Changing a nanobody against holo-[acyl-carrier-protein] synthase

An isoleucine on a strand of holo-[acyl-carrier-protein] synthase from Clostridia sits beside a short helix, at the site where the starting nanobody is modelled. All structures and binding outcomes here are computed, not measured.

Target sequence: MIKGLGCDVCAISRMQKALEDSRFTDRFFTEYERGYIGARKNAAQTAAGIFAAKEAFVKALGTGFGPLGTRDIGIRHNEKGAPYYETTEKMLSAMAEAGAIRALLSVSHDGDTAMAVCILDDGA

Starting nanobody: QVQLQESGGGLVQAGGSLRLSCAASGSFRSDDVFTWYRQAPGKQREWVATMFKKGRTKYASSVEGRFTLSRDNAKNTVYLQMNSLKPEDTAVYYCNLLRDREPYWGQGTQVTVSS

Structure prediction before any mutation:
Amino acid sequence: MIKGLGCDVCAISRMQKALEDSRFTDRFFTEYERGYIGARKNAAQTAAGIFAAKEAFVKALGTGFGPLGTRDIGIRHNEKGAPYYETTEKMLSAMAEAGAIRALLSVSHDGDTAMAVCILDDGA
Amino acid sequence: QVQLQESGGGLVQAGGSLRLSCAASGSFRSDDVFTWYRQAPGKQREWVATMFKKGRTKYASSVEGRFTLSRDNAKNTVYLQMNSLKPEDTAVYYCNLLRDREPYWGQGTQVTVSS
């Protein structure tokens, strides 16, 4: 059963500017994510997708950022480059309170826009 | 594939205790996450408690202080100790294992708390 749904959009051009500020990148992204972004040819596009994925997650919970900070929500990519949530203990704890066991992620981009969708479900 | 089997449910008077068991068909891994849920008739499934990857536990506010999770790796079993039971705790209790981002469910065990 679906327990939450969230989506978010992020302007890639705004992310391009934001990535010039190491204070922003250190505050918002995990160490793993910063390394991943830095290795990509389209760093701003990748970072915008990750940003949108974190926003989509907290929207799906309906709580916003508060108990969860942006670095508490991890984004990884599989062998085919598809993004997924690396569910941390803090994420799992918040999801469990909402009755969810897993979080599904899809990220897409077109032009200057990156979009992420998060579905929380109970795996039943 | 992991199979889970709950046991230890039954009928108990209010104020009493029960210990639920969730036995897995194979050895536990250090990154396994175990969760107990419960479902009363006509109600949505409710989170009860979670044991996280490093053995840290968290409880729903309705059961905190009364319920305790533990595990026995030698027996491939997670336990839910339920003390000071109330009629509101009456439900089917389900064990869940999250492994490699896949959920595995047991069949459930009935707990009935009479007044």

Numbering runs sequentially along each chain rather than following an antibody scheme. Each mutant carries one change to the nanobody and is compared with the best design so far, initially the starting sequence.

Lys58 in CDR2 hydrogen-bonds to Ser93 on the target's helix. Which binds more tightly, the Lys58His mutant or the starting design?

Prediction: The starting design. The mutant has no reliable modelled placement, so its contacts are unknown. Histidine may lack the reach and charge that suit lysine here.

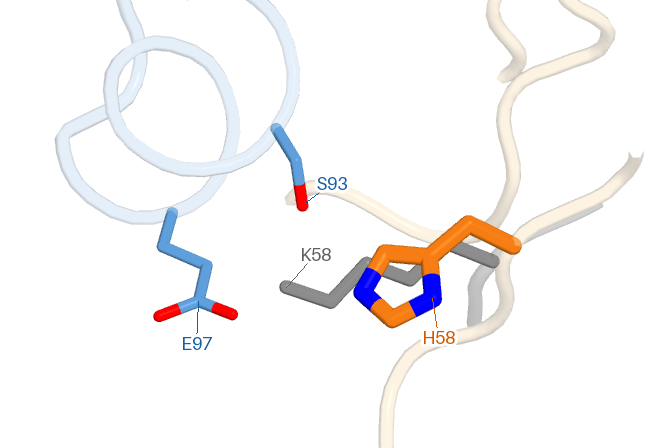
Lys58His near target Ser93 and Glu97, with the old side chain gray, the new one orange and target residues blue. Only one of the repeated predictions is pictured each time, with dashes for its possible hydrogen bonds; a bond that most other predictions lack is treated as absent in the text.

Leu98 in CDR3 grazes target Leu92 and Ile101. How would binding shift with Leu98Ile?

Prediction: It would likely weaken. No convincing complex emerges. Isoleucine is equally hydrophobic, but branching beside the backbone may fit poorly.

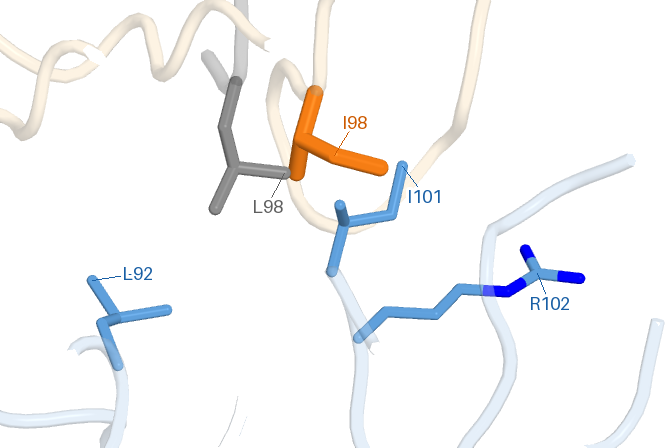
Leu98Ile near target Leu92, Ile101 and Arg102.

Arg101 in CDR3 rests against Tyr84 on a target strand. What is the effect of Arg101Ile?

Prediction: Unfavourable; binding suffers. The docking becomes uncertain, perhaps because a short, branched side chain cannot lie along the aromatic ring as arginine can.

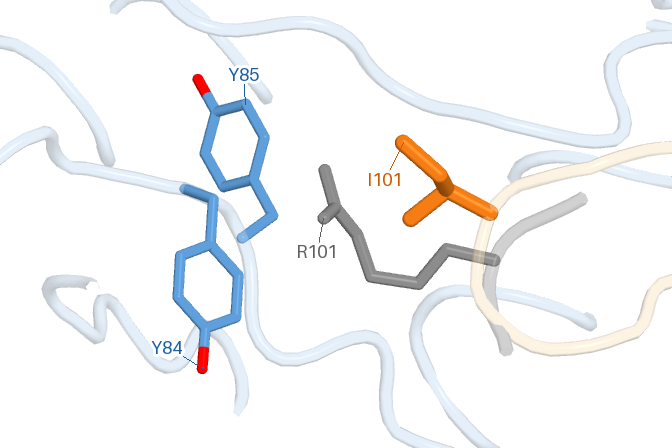
Arg101Ile near target Tyr84 and Tyr85.

Arg56 in CDR2 packs against target Glu89 and forms a salt bridge with it. How does Arg56His affect the bound state?

Prediction: It is essentially unaltered. Histidine only brushes Glu89, and the nanobody's Asn96 loses its packing against target Ile101. The salt bridge appears dispensable.

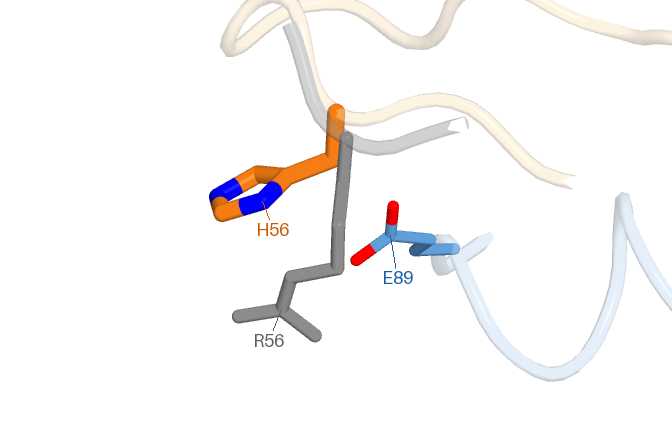
Arg56His near target Glu89.

Leu98 lies lightly against target Leu92 and Ile101. Does the Leu98Val mutant hold the target more tightly?

Prediction: Seemingly not; its grip loosens. Its position on the target is unresolved. Valine shares isoleucine's early branching and is shorter than leucine, so shape and reach may both matter.

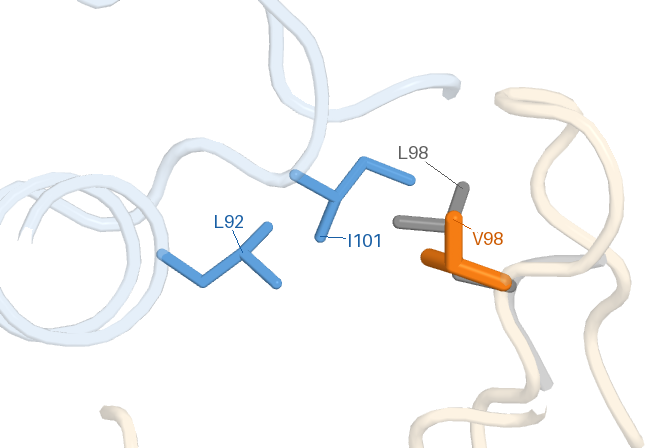
Leu98Val near target Leu92 and Ile101.

Pro103 in CDR3 skims target Ile101, Arg102 and Gly123. Which way does binding move with Pro103Tyr?

Prediction: Downward. No dependable binding arrangement appears. Tyrosine may crowd the site, or the loop may need proline's rigidity.

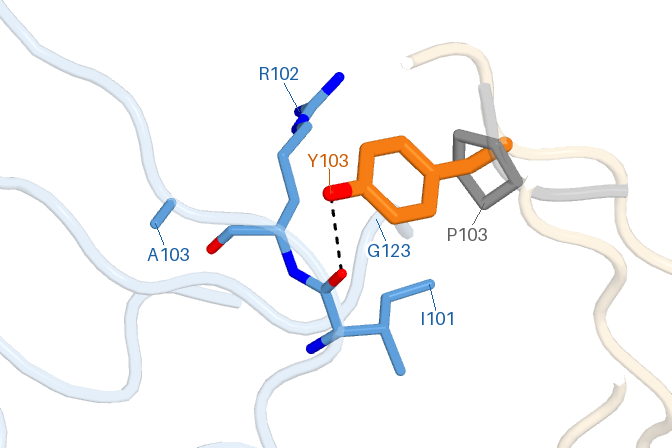
Pro103Tyr near target Ile101, Arg102, Ala103 and Gly123.

Phe52 in CDR2 covers Glu89, Leu92 and Ser93 on the target's helix. Which binds more tightly, Phe52Pro or the best design so far?

Prediction: The best design so far. The mutant cannot be placed with confidence. Proline removes a broad aromatic surface and may also distort the backbone.

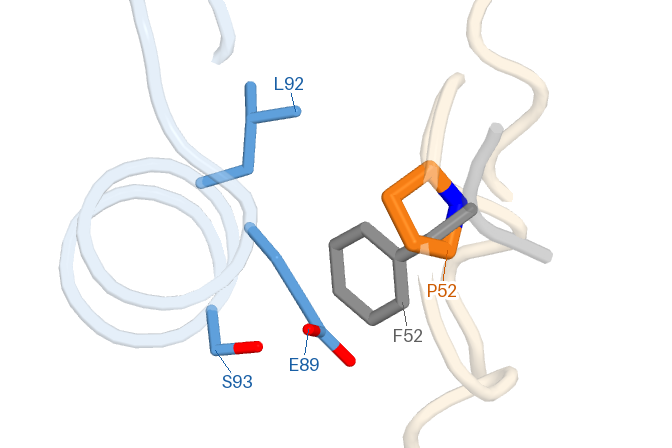
Phe52Pro near target Glu89, Leu92 and Ser93.

Asn96, at the base of CDR3, packs against target Ile101. How would binding shift with Asn96Asp?

Prediction: It would likely weaken sharply. The modelled complex is too uncertain to read. Aspartate is nearly the same size, so the probable cost is a negative charge against hydrophobic Ile101, with target Asp122 nearby.

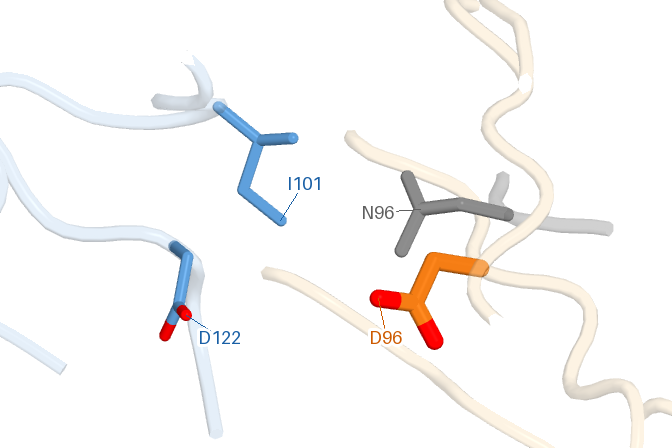
Asn96Asp near target Ile101 and Asp122.

Thr35, by the end of CDR1, makes no consistent target contact. What is the effect of Thr35Leu?

Prediction: Favourable; binding improves. Leucine lightly touches target Ala96 and Ile101, and the nanobody's Leu98 now packs against Ile101. A larger nonpolar side chain probably helps enclose this patch. Thr35Leu is carried forward.

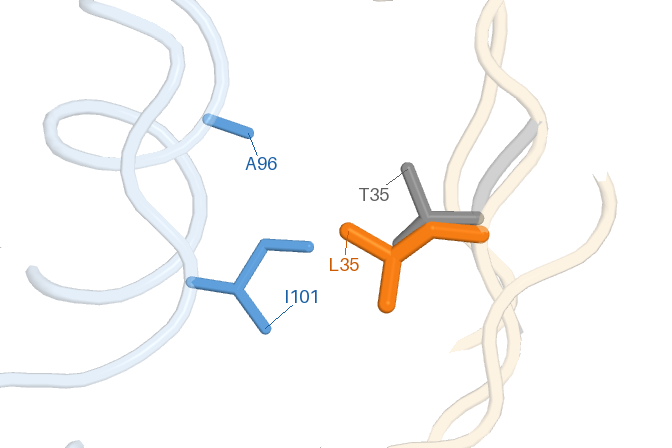
Thr35Leu near target Ala96 and Ile101.

With Leu35 in place, Asn96 still leans on target Ile101. How does Asn96Pro affect the bound state?

Prediction: It is greatly stabilised. Proline keeps that contact, and the nanobody's framework Tyr37 gains packing against target Ala96. A nonpolar ring plausibly suits Ile101 better than an amide or a charge, and may steady CDR3. Asn96Pro joins Thr35Leu in the best design so far.

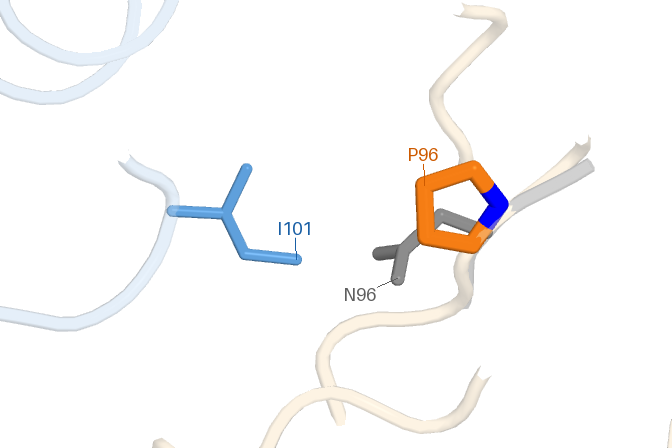
Asn96Pro near target Ile101.

Phe52 now lies against target Glu89 and Leu92. Does the Phe52Ile mutant hold the target more tightly?

Prediction: Seemingly not; its grip loosens greatly. Isoleucine keeps only Glu89. Although the nanobody's Leu35 gains packing on target Ile101, its Tyr37 loses packing and a backbone hydrogen bond at target Ala96, and its Arg45 loses a salt bridge to target Asp122. The aromatic ring may seat the whole nanobody against the helix.

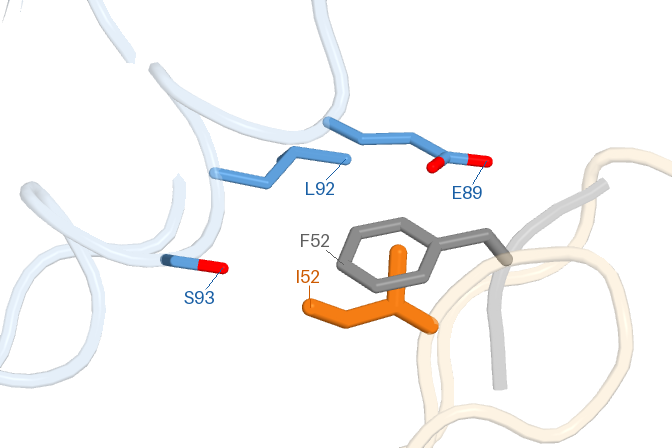
Phe52Ile near target Glu89, Leu92 and Ser93.

Leu35 brushes target Ala96 and Ile101. Which way does binding move with Leu35Arg?

Prediction: Downward. Arginine packs on Ile101, and the nanobody's Leu98 and Arg101 gain contacts with target Arg102. However, its Leu98 leaves target Leu92, and its Tyr37 loses both packing and hydrogen bonding at Ala96. A charge probably sits badly in this nonpolar patch.

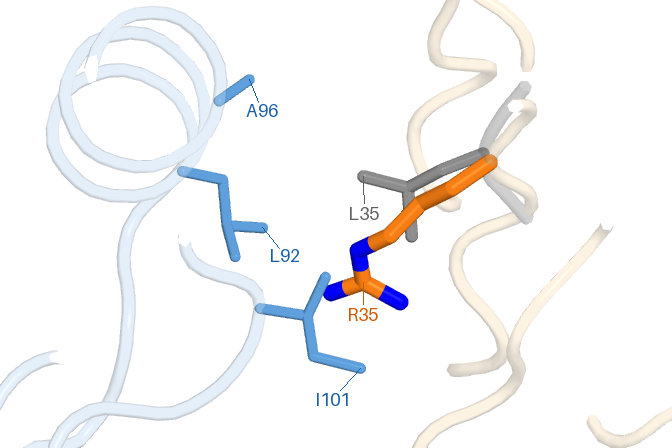
Leu35Arg near target Leu92, Ala96 and Ile101.

Arg56 forms a salt bridge with target Glu89. Which binds more tightly, Arg56Tyr or the best design so far?

Prediction: The best design so far. Tyrosine only grazes Glu89. The nanobody's Leu35 gains packing on target Ile101, but its Tyr37 again loses its hold on target Ala96. Since histidine is tolerated, the larger ring is a likelier cause than the missing salt bridge.

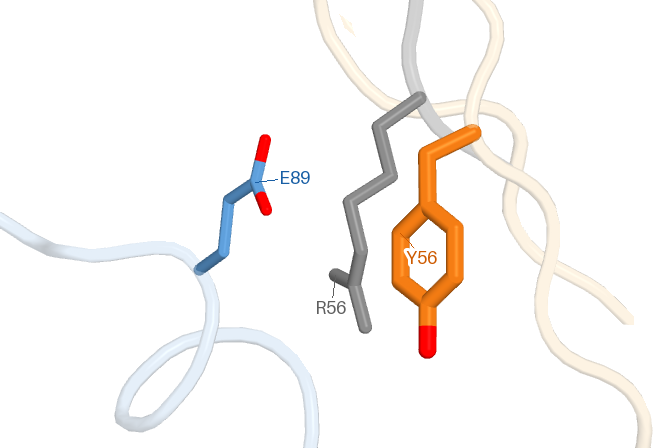
Arg56Tyr near target Glu89.

Leu98 currently packs against target Leu92. How would binding shift with Leu98Arg?

Prediction: It would probably strengthen. Arginine packs against target Thr87, Leu92 and Ile101, and hydrogen-bonds to Thr87 and the Ile101 backbone. The nanobody's Lys58 gains a salt bridge to target Glu97, its Pro103 shifts from target Gly123 to Asp122, and its Val33 leaves Leu92. Arginine's long stem seems to preserve nonpolar contact while its tip reaches polar partners that leucine, isoleucine and valine cannot use. Leu98Arg is carried forward.

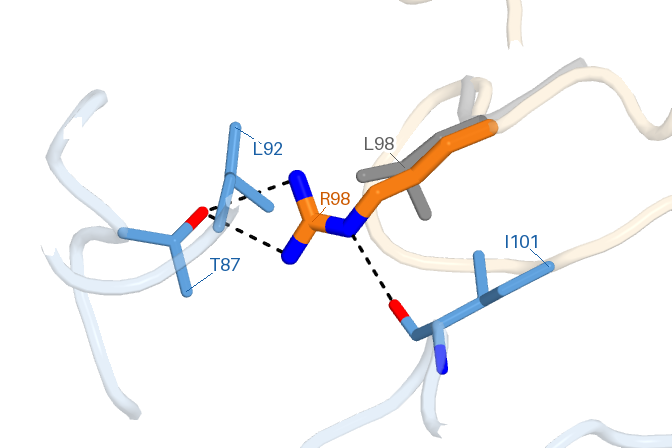
Leu98Arg near target Thr87, Leu92 and Ile101.

In this design Leu35 packs against target Ile101. What is the effect of Leu35Ile?

Prediction: Neutral; binding is about the same. Isoleucine keeps the contact, and the nanobody's Pro103 regains target Gly123. Branching appears unimportant here, and leucine stays.

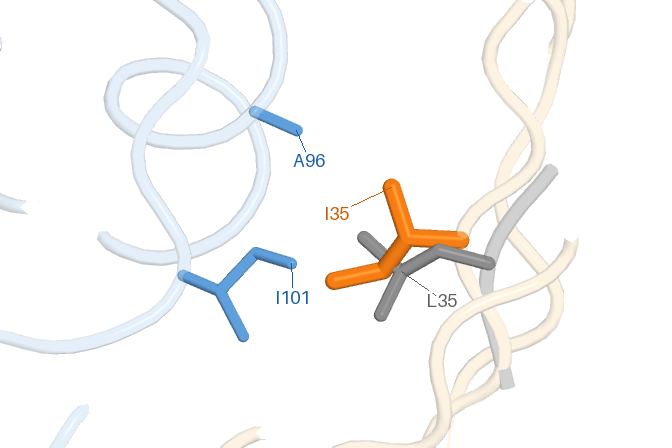
Leu35Ile near target Ala96 and Ile101.

Leu35 remains against target Ile101. How does Leu35Phe affect the bound state?

Prediction: It is essentially unaltered. Phenylalanine packs against both Ala96 and Ile101 of the target, and the nanobody's Pro103 picks up target Gly123. The added contact brings no clear gain, suggesting that leucine is already large enough.

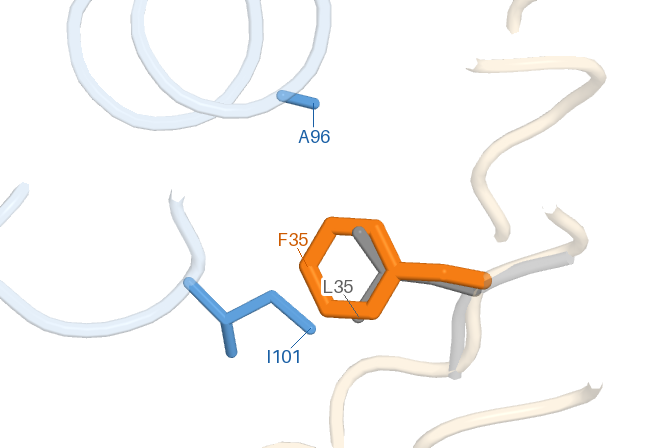
Leu35Phe near target Ala96 and Ile101.

Arg56 still pairs with target Glu89. Does the Arg56Asn mutant hold the target more tightly?

Prediction: Seemingly not; its grip stays similar. Asparagine replaces the salt bridge with a hydrogen bond to Glu89, so a smaller polar residue apparently suffices. Arginine stays.

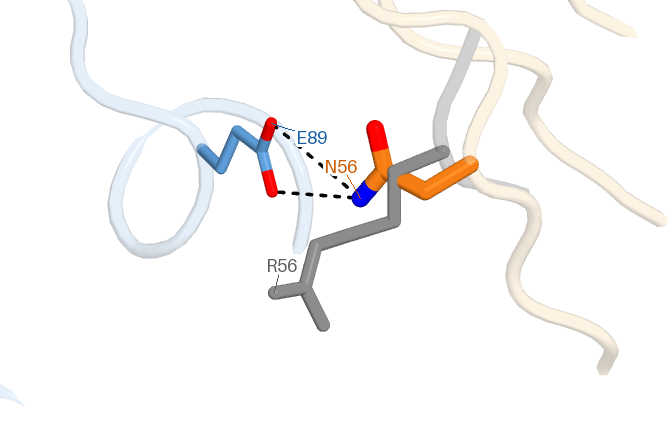
Arg56Asn near target Glu89.

The best design overall combines Thr35Leu, Asn96Pro and Leu98Arg. Its modelled interface is confident, and it is predicted to bind far better than the starting nanobody.

Final nanobody: QVQLQESGGGLVQAGGSLRLSCAASGSFRSDDVFLWYRQAPGKQREWVATMFKKGRTKYASSVEGRFTLSRDNAKNTVYLQMNSLKPEDTAVYYCPLRRDREPYWGQGTQVTVSS

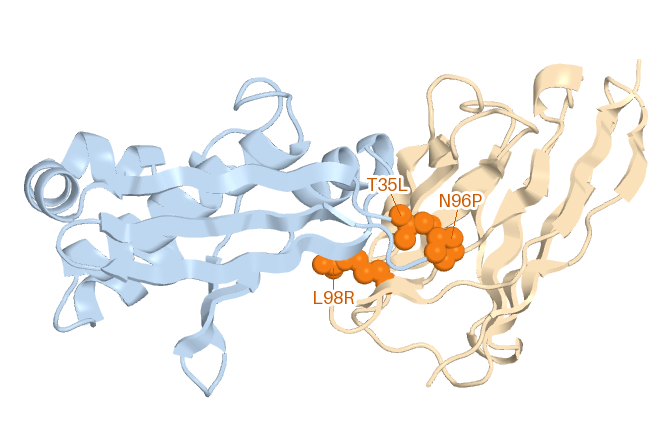
The whole final complex, with the target pale blue, the nanobody pale orange and side chains that differ from the start shown as orange spheres.

The predictions favour a nonpolar enclosure around target Ile101. On the nanobody, that means proline at 96 and leucine, isoleucine or phenylalanine at 35, alongside Tyr37, Pro103 and Trp105. Arginine at 98 suits the border of this patch, where it can both pack and hydrogen-bond. Against the target's helix, the models favour keeping Phe52 and Lys58, with Trp47 and Tyr37 contacting Ala96, while the nanobody's Arg101 covers target Tyr84. Its Arg45 and Glu102 form salt bridges with target Asp122 and Arg102, though neither is tested by a change. Position 56 accepts arginine, histidine or asparagine.

The predictions argue most strongly against aspartate at nanobody position 96 and isoleucine at 52. They also disfavour arginine at 35, proline at 52, histidine at 58, isoleucine or valine at 98, isoleucine at 101, and tyrosine at 56 or 103.